The target is peptidyl-tRNA hydrolase from an archaeon, possibly only one domain of it; the enzyme frees tRNA from peptides left attached when translation stalls. The binder is an 87-residue helical miniprotein.

Target sequence: MNSADDEIKFVVVVRKDLGMGVGKIAGQVGHACSTVVWENPDRVANWFKYGNQKKAILKVQSESELIEIIKKAQAYGIITTIIRDAGKTQIEPNTMTCCGFGPDYSTKLDRLTGHLKLL

Starting binder sequence: GEEEEEEDEDERLLSADEAFARISRELERAIAENGLTFPSPQRFSMVLRSVNGVYMIFIEDSELSPEEVLKELIAAVIEVMRAAAAQ

The two are predicted to dock like this:
Amino acid sequence: MNSADDEIKFVVVVRKDLGMGVGKIAGQVGHACSTVVWENPDRVANWFKYGNQKKAILKVQSESELIEIIKKAQAYGIITTIIRDAGKTQIEPNTMTCCGFGPDYSTKLDRLTGHLKLL
Amino acid sequence: GEEEEEEDEDERLLSADEAFARISRELERAIAENGLTFPSPQRFSMVLRSVNGVYMIFIEDSELSPEEVLKELIAAVIEVMRAAAAQ
């Protein structure tokens, strides 16, 4: 068991290079959060019980940068929740806009995303 | 008349309890309007709590109107439910 100081969080990494308005970003982050909860209710229980649904929102500047993080997450056994745009915005349909990572222990997630900047 | 006062109240910053209640009502309405099966009380509660957290993050750190953030979040949940229903 990790120590009481190792918080459980959900990290969403957003593609800043797409130039989405902040409202659209909020929607994409909400989509990631809703998807992980909808698809994994038992696996997110500790995040709800002990993590108070803590979220961290970070950014990258390219699709390739995000894909490399996704590959590392999957190799670590961290849940990935890829969000693609439905095509009703200023970007091309089916564009990967963000990805959620976890929920998981902060020390584990920091190995994956600790070098990224907050949104 | 009280009708003119209602628009000003819609632009006020909502308390956390008021925001939670509003998001809950809007989500229930949107689920019904889109002909979707209502989720279990547990699943609804978990999704609602999660998107309420996103709402608070974006309202505190941006100049977005509460209405714009709310609309985007409700649409996101509806998309999740539609995708699940299609399977």

The starting design was modelled against a mostly greasy face of the target, built from helix residues between V22 and F48, with the strand residues K55 to I57 beside them. Two binder helices and two loops covered it.

The second helix did much of the work. Near its beginning, the binder's R43 lay against the target's W38 and its side chain hydrogen-bonded to that residue's backbone. M46 sat on V37, P41 and F48, and V47 on W38. Further along, R49 touched F48, the backbone of S50 hydrogen-bonded to K55, and V54 met V29, G30, C33 and K55. The binder's I57 touched K55 and the target's own I57. F58 filled a greasy pocket formed by V22, I25, A26, V29, I57 and L119.

In the loops, P39 rested on W38 and L64 on V22. On the third helix, E72 touched G23, A76 and E79 touched H31, V80 spanned H31, S34, T35 and W38, and both M81 and A84 reached W38.

Structures and rankings alike were computed, and nothing described here has been checked at the bench.

## Variant 1: R43T + S62V + L73F

This variant combined R43T and L73F, on the second and third helices, with the loop swap S62V. It ranked worse than the parent sequence, which stayed in place. T43 still touched the target's W38 but lost the arginine's hydrogen bond. F73 settled on A26 and G30, where L73 had made only slight contact, while position 62 met nothing steadily before or after. The shorter, uncharged threonine probably gave W38 a poorer partner, though the three swaps were not separated.

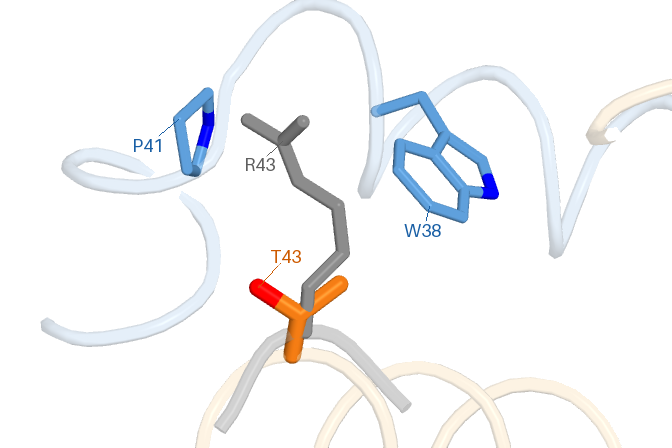
Close-up of R43T, with the old side chain in gray, the new one in orange and the target's W38 and P41 in blue. Throughout, dashed lines are the polar contacts of just the one model drawn; the description keeps to bonds found in a majority of the models.

## Variant 2: M46A + E72G + V77A

Here M46A on the second helix joined E72G and V77A on the third. The variant scored far below the parent sequence, and none of it was kept. M46 had covered V37, P41 and F48 of the target, E72 had touched G23, and V77 had only grazed S34. The model gave no trustworthy placement for the variant, so its new contacts can't be read. Cutting methionine back to alanine removes much greasy surface, a plausible contributor to the drop.

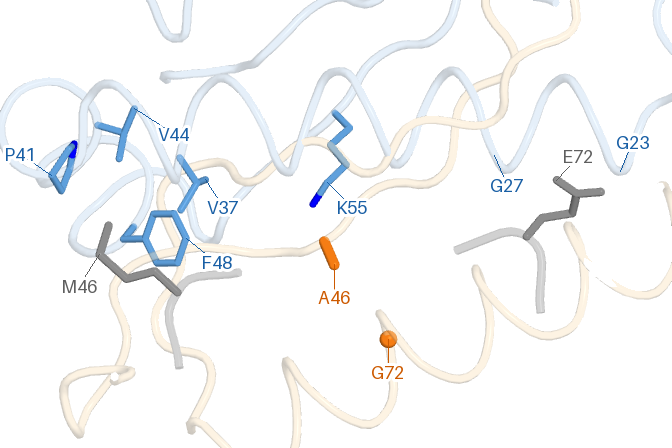
M46A and E72G laid onto the earlier design's pose, with the target's G23, G27, V37, P41, V44, F48 and K55.

## Variant 3: P39N + F58L + E79D

P39N in the loop, F58L late in the second helix and E79D on the third were expected to hurt badly together, and the parent sequence was retained. N39 lost its steady contact with the target's W38. L58 kept only A26 and I57 of the six residues F58 had touched. D79 stayed on H31 and gained a hydrogen bond to it. Binder residue F38 moved onto W38, but the S50 backbone hydrogen bond to K55 disappeared. Lost greasy contact at 39 and 58 may have outweighed the gains.

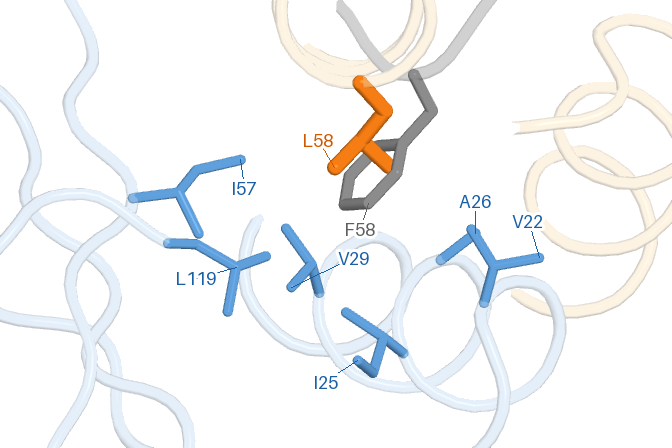
Close-up of F58L beside the target's V22, I25, A26, V29, I57 and L119.

## Variant 4: E72G + E79D

With two third-helix swaps, E72G and E79D, the variant ranked far worse, so both were dropped. G72 made only faint contact with the target's G27, where E72 had rested on G23. D79 held H31 more loosely than E79 had, and M46 lost P41. Both new side chains are smaller, which fits the looser contacts, but these changes hardly account for so large a fall.

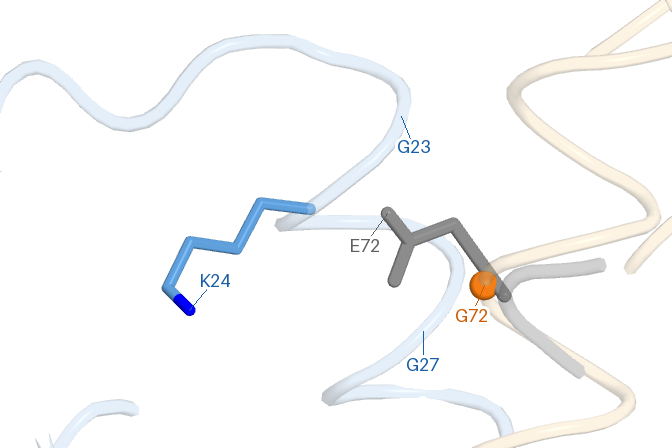
Close-up of E72G beside the target's G23, K24 and G27.

## Variant 5: F58G + E68Q + V77T

F58G took away the second helix's phenylalanine, while E68Q and V77T altered the third helix. The predicted effect was a large loss, and the parent sequence stood. F58 had filled the pocket from V22 to L119; E68 and V77 had only brushed G23 and S34 of the target. No dependable pose came back, so the new contacts are unknown. Glycine has no side chain to fill a greasy pocket, which probably mattered, though the other swaps can't be excluded.

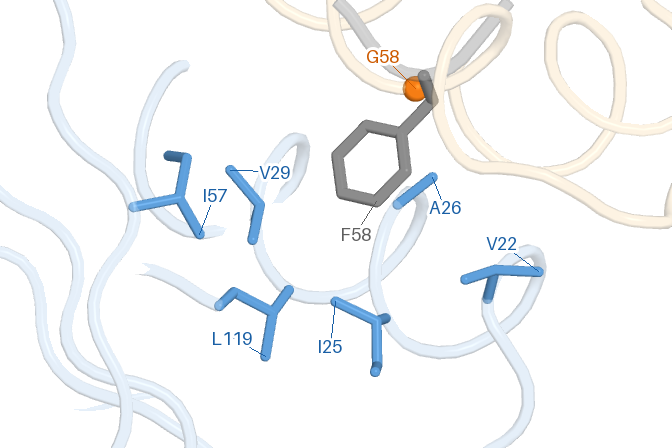
Close-up of F58G beside the target's V22, I25, A26, V29, I57 and L119.

## Variant 6: R43E + V51A + I57V

All three swaps, R43E, V51A and I57V, fell on the second helix. The variant scored far below the parent sequence, and none was adopted. Before the change, R43 held W38, V51 lightly touched G30 and S34, and the binder's I57 sat on the target's K55 and I57. The model could not place the variant with confidence. Reversing the charge at 43 was the sharpest chemical change and may have contributed, but the trial doesn't isolate it.

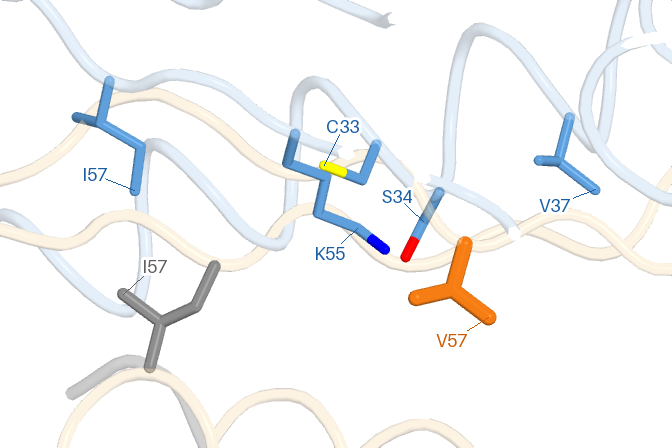
I57V laid onto the earlier design's pose, with the target's C33, S34, V37, K55 and I57.

## Variant 7: F58L + M81Q

F58L was paired with M81Q on the third helix, and the pair ranked far worse. The parent sequence was unchanged. L58 again reached only the target's A26 and I57, whereas Q81 stayed on W38 as M81 had. A76 picked up G27 and G30, and R43 picked up P41, but V47 lost W38, V54 lost G30 and V80 lost T35. Leucine is smaller than phenylalanine and likely filled the pocket less well; glutamine's share remains open.

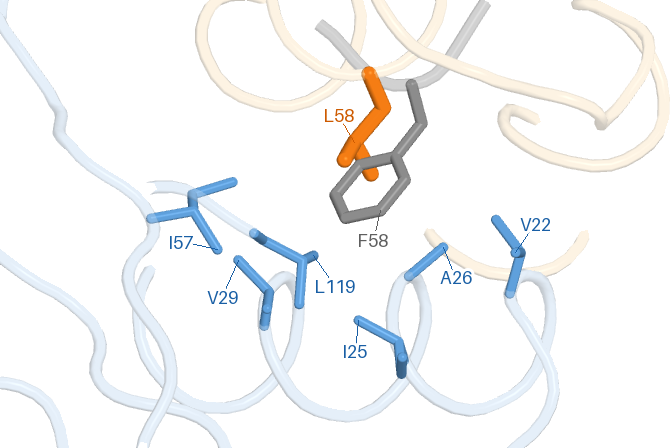
Close-up of F58L in the pair with M81Q, beside the target's V22, I25, A26, V29, I57 and L119.

## Variant 8: R49W + S50L + F58Y

The second helix took three swaps, R49W, S50L and F58Y, and the variant was expected to hurt severely. It was set aside. W49 kept the target's F48. L50 traded the backbone hydrogen bond to K55 for contact with C33, W47, F48 and K55. Y58 held only V22 and A26, and V54 lost G30, C33 and K55. Tyrosine's polar hydroxyl may suit this greasy pocket poorly, though the trial can't assign the loss to one swap.

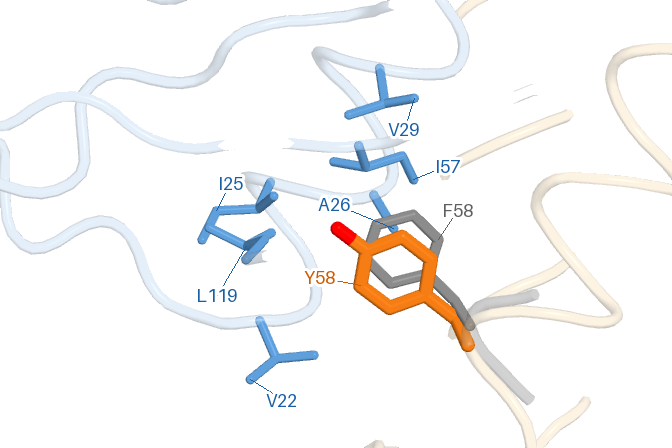
Close-up of F58Y beside the target's V22, I25, A26, V29, I57 and L119.

## Variant 9: A76E + V77S

Neighboring swaps on the third helix, A76E and V77S, put the variant far below the parent sequence, which carried on unchanged. E76 touched the target's G27 and H31 and hydrogen-bonded to H31, a richer set of contacts than A76 had made. S77 still only skimmed S34. Elsewhere, R43 and S50 lost their hydrogen bonds and M46 lost P41. The larger, charged glutamate may have disturbed the fit, but its own contacts don't show a fault.

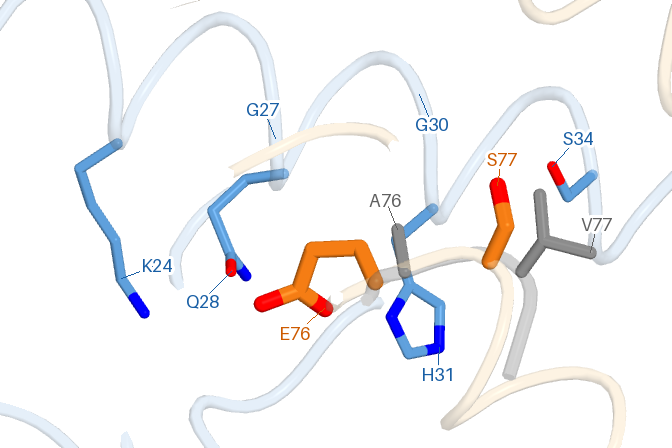
Close-up of A76E and V77S beside the target's K24, G27, Q28, G30, H31 and S34.

## Variant 10: M46Y + V51Y + F58M

M46Y, V51Y and F58M changed three second-helix residues, and the combination ranked far worse. None was carried forward. In the parent sequence, M46 covered the target's V37, P41 and F48, V51 made slight contact with G30 and S34, and F58 filled its pocket. The new arrangement could not be modelled reliably. Two bulky tyrosines may have been hard to fit on this helix, but nothing here tells their effects from that of M58.

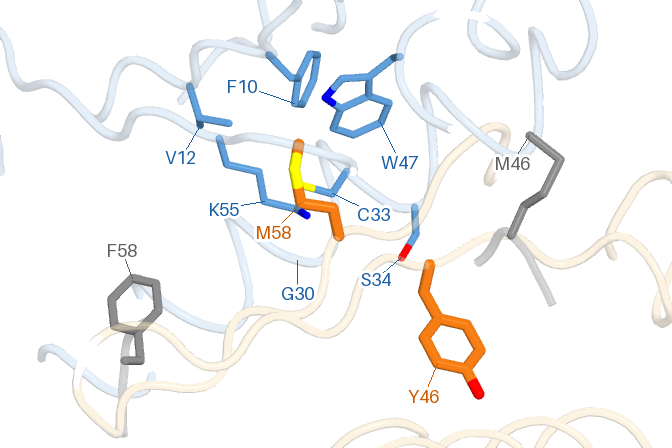
F58M and M46Y laid onto the earlier design's pose, with the target's F10, V12, G30, C33, S34, W47 and K55.

## Variant 11: R49L + F58S + L64Q

R49L and F58S altered the second helix, and L64Q the loop after it. Together they were expected to hurt by a wide margin, so the parent sequence remained. L49 kept the target's F48 and Q64 kept V22, but S58 only grazed A26. V54 gained A26, while R43 lost its hydrogen bond and the binder's I57 lost K55. Serine is small and polar, a likely poor filler for the pocket F58 had occupied.

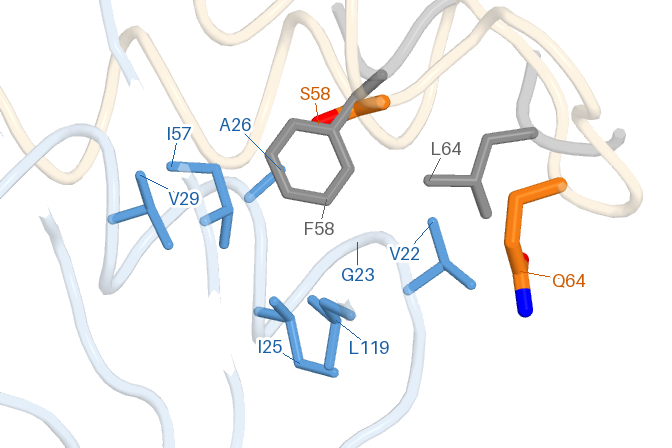
Close-up of F58S and L64Q beside the target's V22, G23, I25, A26, V29, I57 and L119.

## Variant 12: M46Q + E72G

With M46Q on the second helix and E72G on the third, the variant scored far below the parent sequence. Neither swap was kept. Q46 held the target's F48 but lost V37 and P41. G72 made faint contact with G23 and G27, and V54 let go of G30. Glutamine's polar end probably suits this greasy patch less well than methionine does, though E72G was present too.

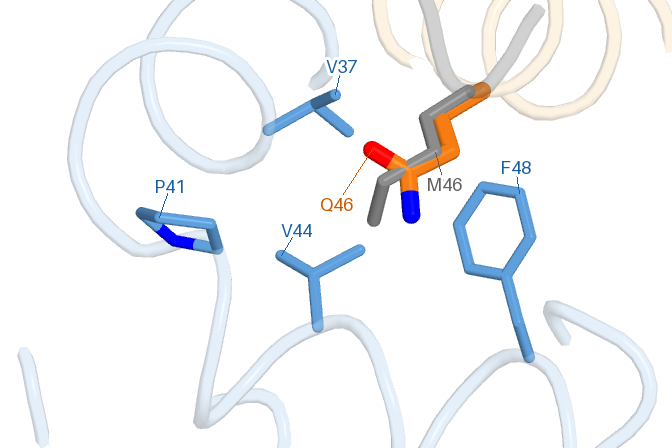
Close-up of M46Q beside the target's V37, P41, V44 and F48.

## Variant 13: P39A + E72R

P39A in the loop and E72R on the third helix made a variant that ranked worse, though not drastically so. The parent sequence held. A39 scarcely reached the target's W38, on which P39 had rested, while R72 stayed on G23. Alanine offers less surface than proline, which may explain the weaker contact. The effect of reversing the charge at 72 can't be separated from it.

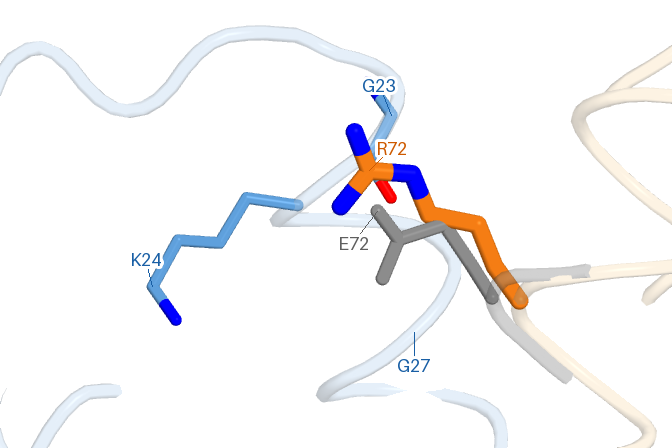
Close-up of E72R beside the target's G23, K24 and G27.

## Variant 14: S50M + F58M + E72G

S50M and F58M on the second helix came with E72G on the third, and the variant ranked better. All three swaps were carried into a new parent sequence. M50 gave up the backbone hydrogen bond to K55 but covered the target's F10, C33, W47, F48 and K55. M58 kept I25, A26 and I57 while losing V22, V29 and L119, and G72 left only light contact with G23, A26 and G27. M46 gained V44 and A45; R43 lost its hydrogen bond. The long, greasy M50 side chain plausibly offset the losses, but the swaps were not tested singly.

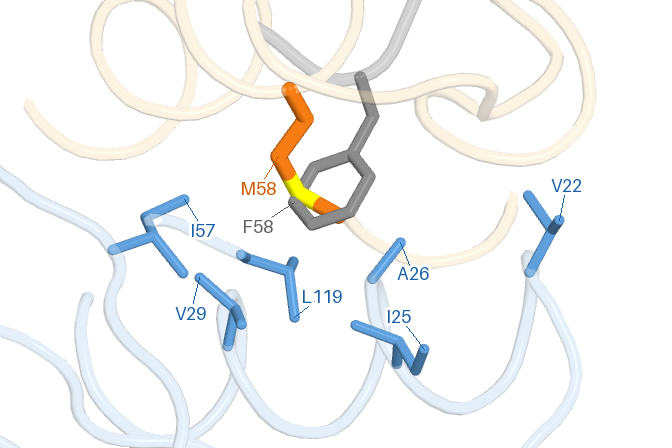
Close-up of F58M beside the target's V22, I25, A26, V29, I57 and L119.

## Variant 15: V54L + I57A + L73Y

Built on the new parent sequence, V54L and I57A changed the second helix and L73Y the third. The result ranked far worse, and all three were discarded. V54 had touched the target's V29, C33 and I57, the binder's I57 had met K55 and I57, and L73 had rested on A26. No convincing pose was predicted. Alanine's smaller side chain may have left a gap at 57, but the larger residues at 54 and 73 are equally open to blame.

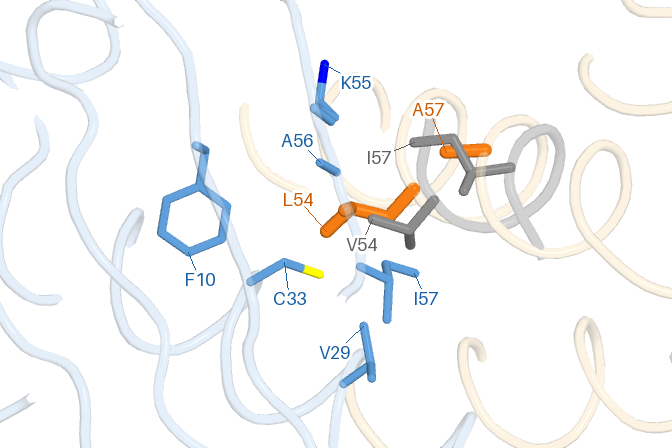
Close-up of V54L and I57A beside the target's F10, V29, C33, K55, A56 and I57.

## Variant 16: E68D + V77A

Two modest third-helix swaps, E68D and V77A, were expected to hurt, and the parent sequence stayed as it was. E68 had lightly touched the target's V22, G23 and A26; D68 reached only G23. A77 brushed S34 much as V77 had. A84 gained W38, but V54 lost I57 and M58 lost I25. Aspartate's shorter side chain probably accounts for the reduced reach at 68, if not for the whole result.

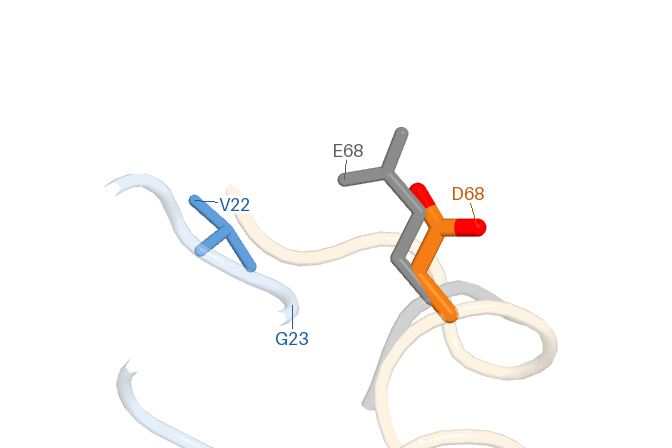
Close-up of E68D beside the target's V22 and G23.

## Variant 17: I31A + A76G

I31A on the first helix and A76G on the third scored above the parent sequence, and both were carried forward. Position 31 had no steady contact with the target before or after. G76 made only light contact with G27, G30 and H31, which A76 had held more firmly. Meanwhile, F38 gained W38, R43 gained V37 and L73 gained V29, against losses of I25 by M58 and A26 by V69. Glycine's small size may have eased the fit, but the contacts don't reveal what I31A contributed.

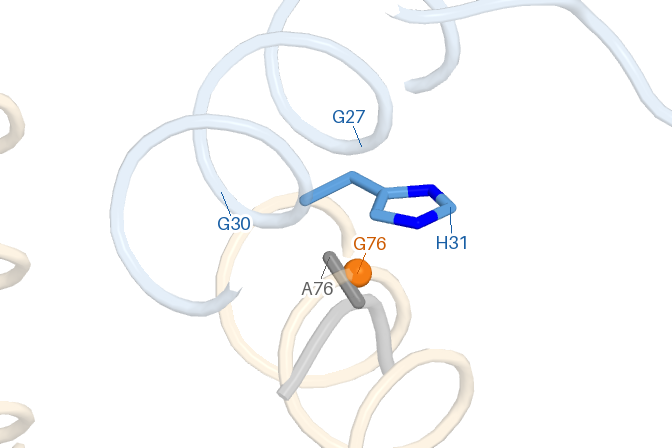
Close-up of A76G beside the target's G27, G30 and H31.

## Variant 18: R43I + M81Y

R43I on the second helix and M81Y on the third ranked worse than the parent sequence, so neither was adopted. I43 kept the target's V37 but lost W38. Y81 stayed on W38, while V47 dropped away from it. Isoleucine is shorter than arginine and uncharged, which may explain the lost contact at 43; the effect of the new tyrosine is unresolved.

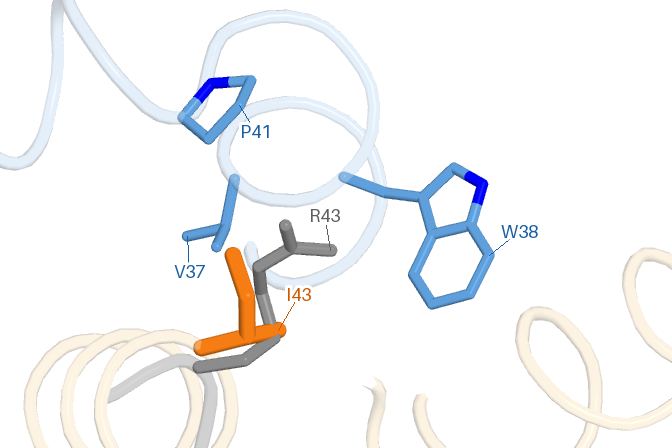
Close-up of R43I beside the target's V37, W38 and P41.

## The final design

The best design carried I31A, S50M, F58M, E72G and A76G. It ranked better than the start, and its predicted interface was modelled with confidence.

Final binder sequence: GEEEEEEDEDERLLSADEAFARISRELERAAAENGLTFPSPQRFSMVLRMVNGVYMIMIEDSELSPEEVLKGLIAGVIEVMRAAAAQ

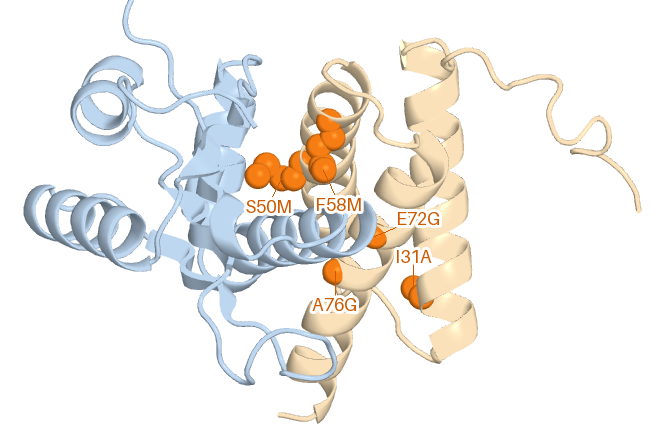
The whole final complex, with the target in pale blue, the binder in pale orange and the side chains that differ from the start as orange spheres.

## What this target wants from a binder

The predictions favor a greasy second helix laid along the target's own helices. Methionine at 46 is the best supported choice: alanine, tyrosine and glutamine all appeared in variants that ranked far worse, and in the final model M46 covered V37, P41, V44, A45 and F48. Methionine at 50 reached F10, C33, W47, F48 and K55 in the improved design. Leucine there touched much of the same patch in a losing combination, so contact alone was no guarantee.

Position 58 calls for a sizeable, greasy side chain. Variants with glycine, serine, leucine or tyrosine there all fell far behind. Methionine appeared in one heavy loss and one gain, so its value seems to depend on its partners. At 54 and 57, valine and isoleucine are worth keeping, though the swaps tried there were always combined with others.

The target's W38 needs broad cover. The final model supplied it with F38, P39, R43, V47, V80, M81 and A84. Arginine is favored at 43, since threonine, glutamate and isoleucine all came with losses, yet its hydrogen bond was absent from the improved designs. Proline at 39 also looks preferable to asparagine or alanine.

On the third helix, small residues at 72 and 76 suit the best design, but E72G also occurred in losing variants, and A76G was tested only alongside I31A. Glutamate is the safer choice at 68 and 79. The main things to avoid are polar or undersized side chains at 46 and 58, and added bulk or charge at 76. Because nearly every lesson comes from combined swaps, single changes would be the clearest next test.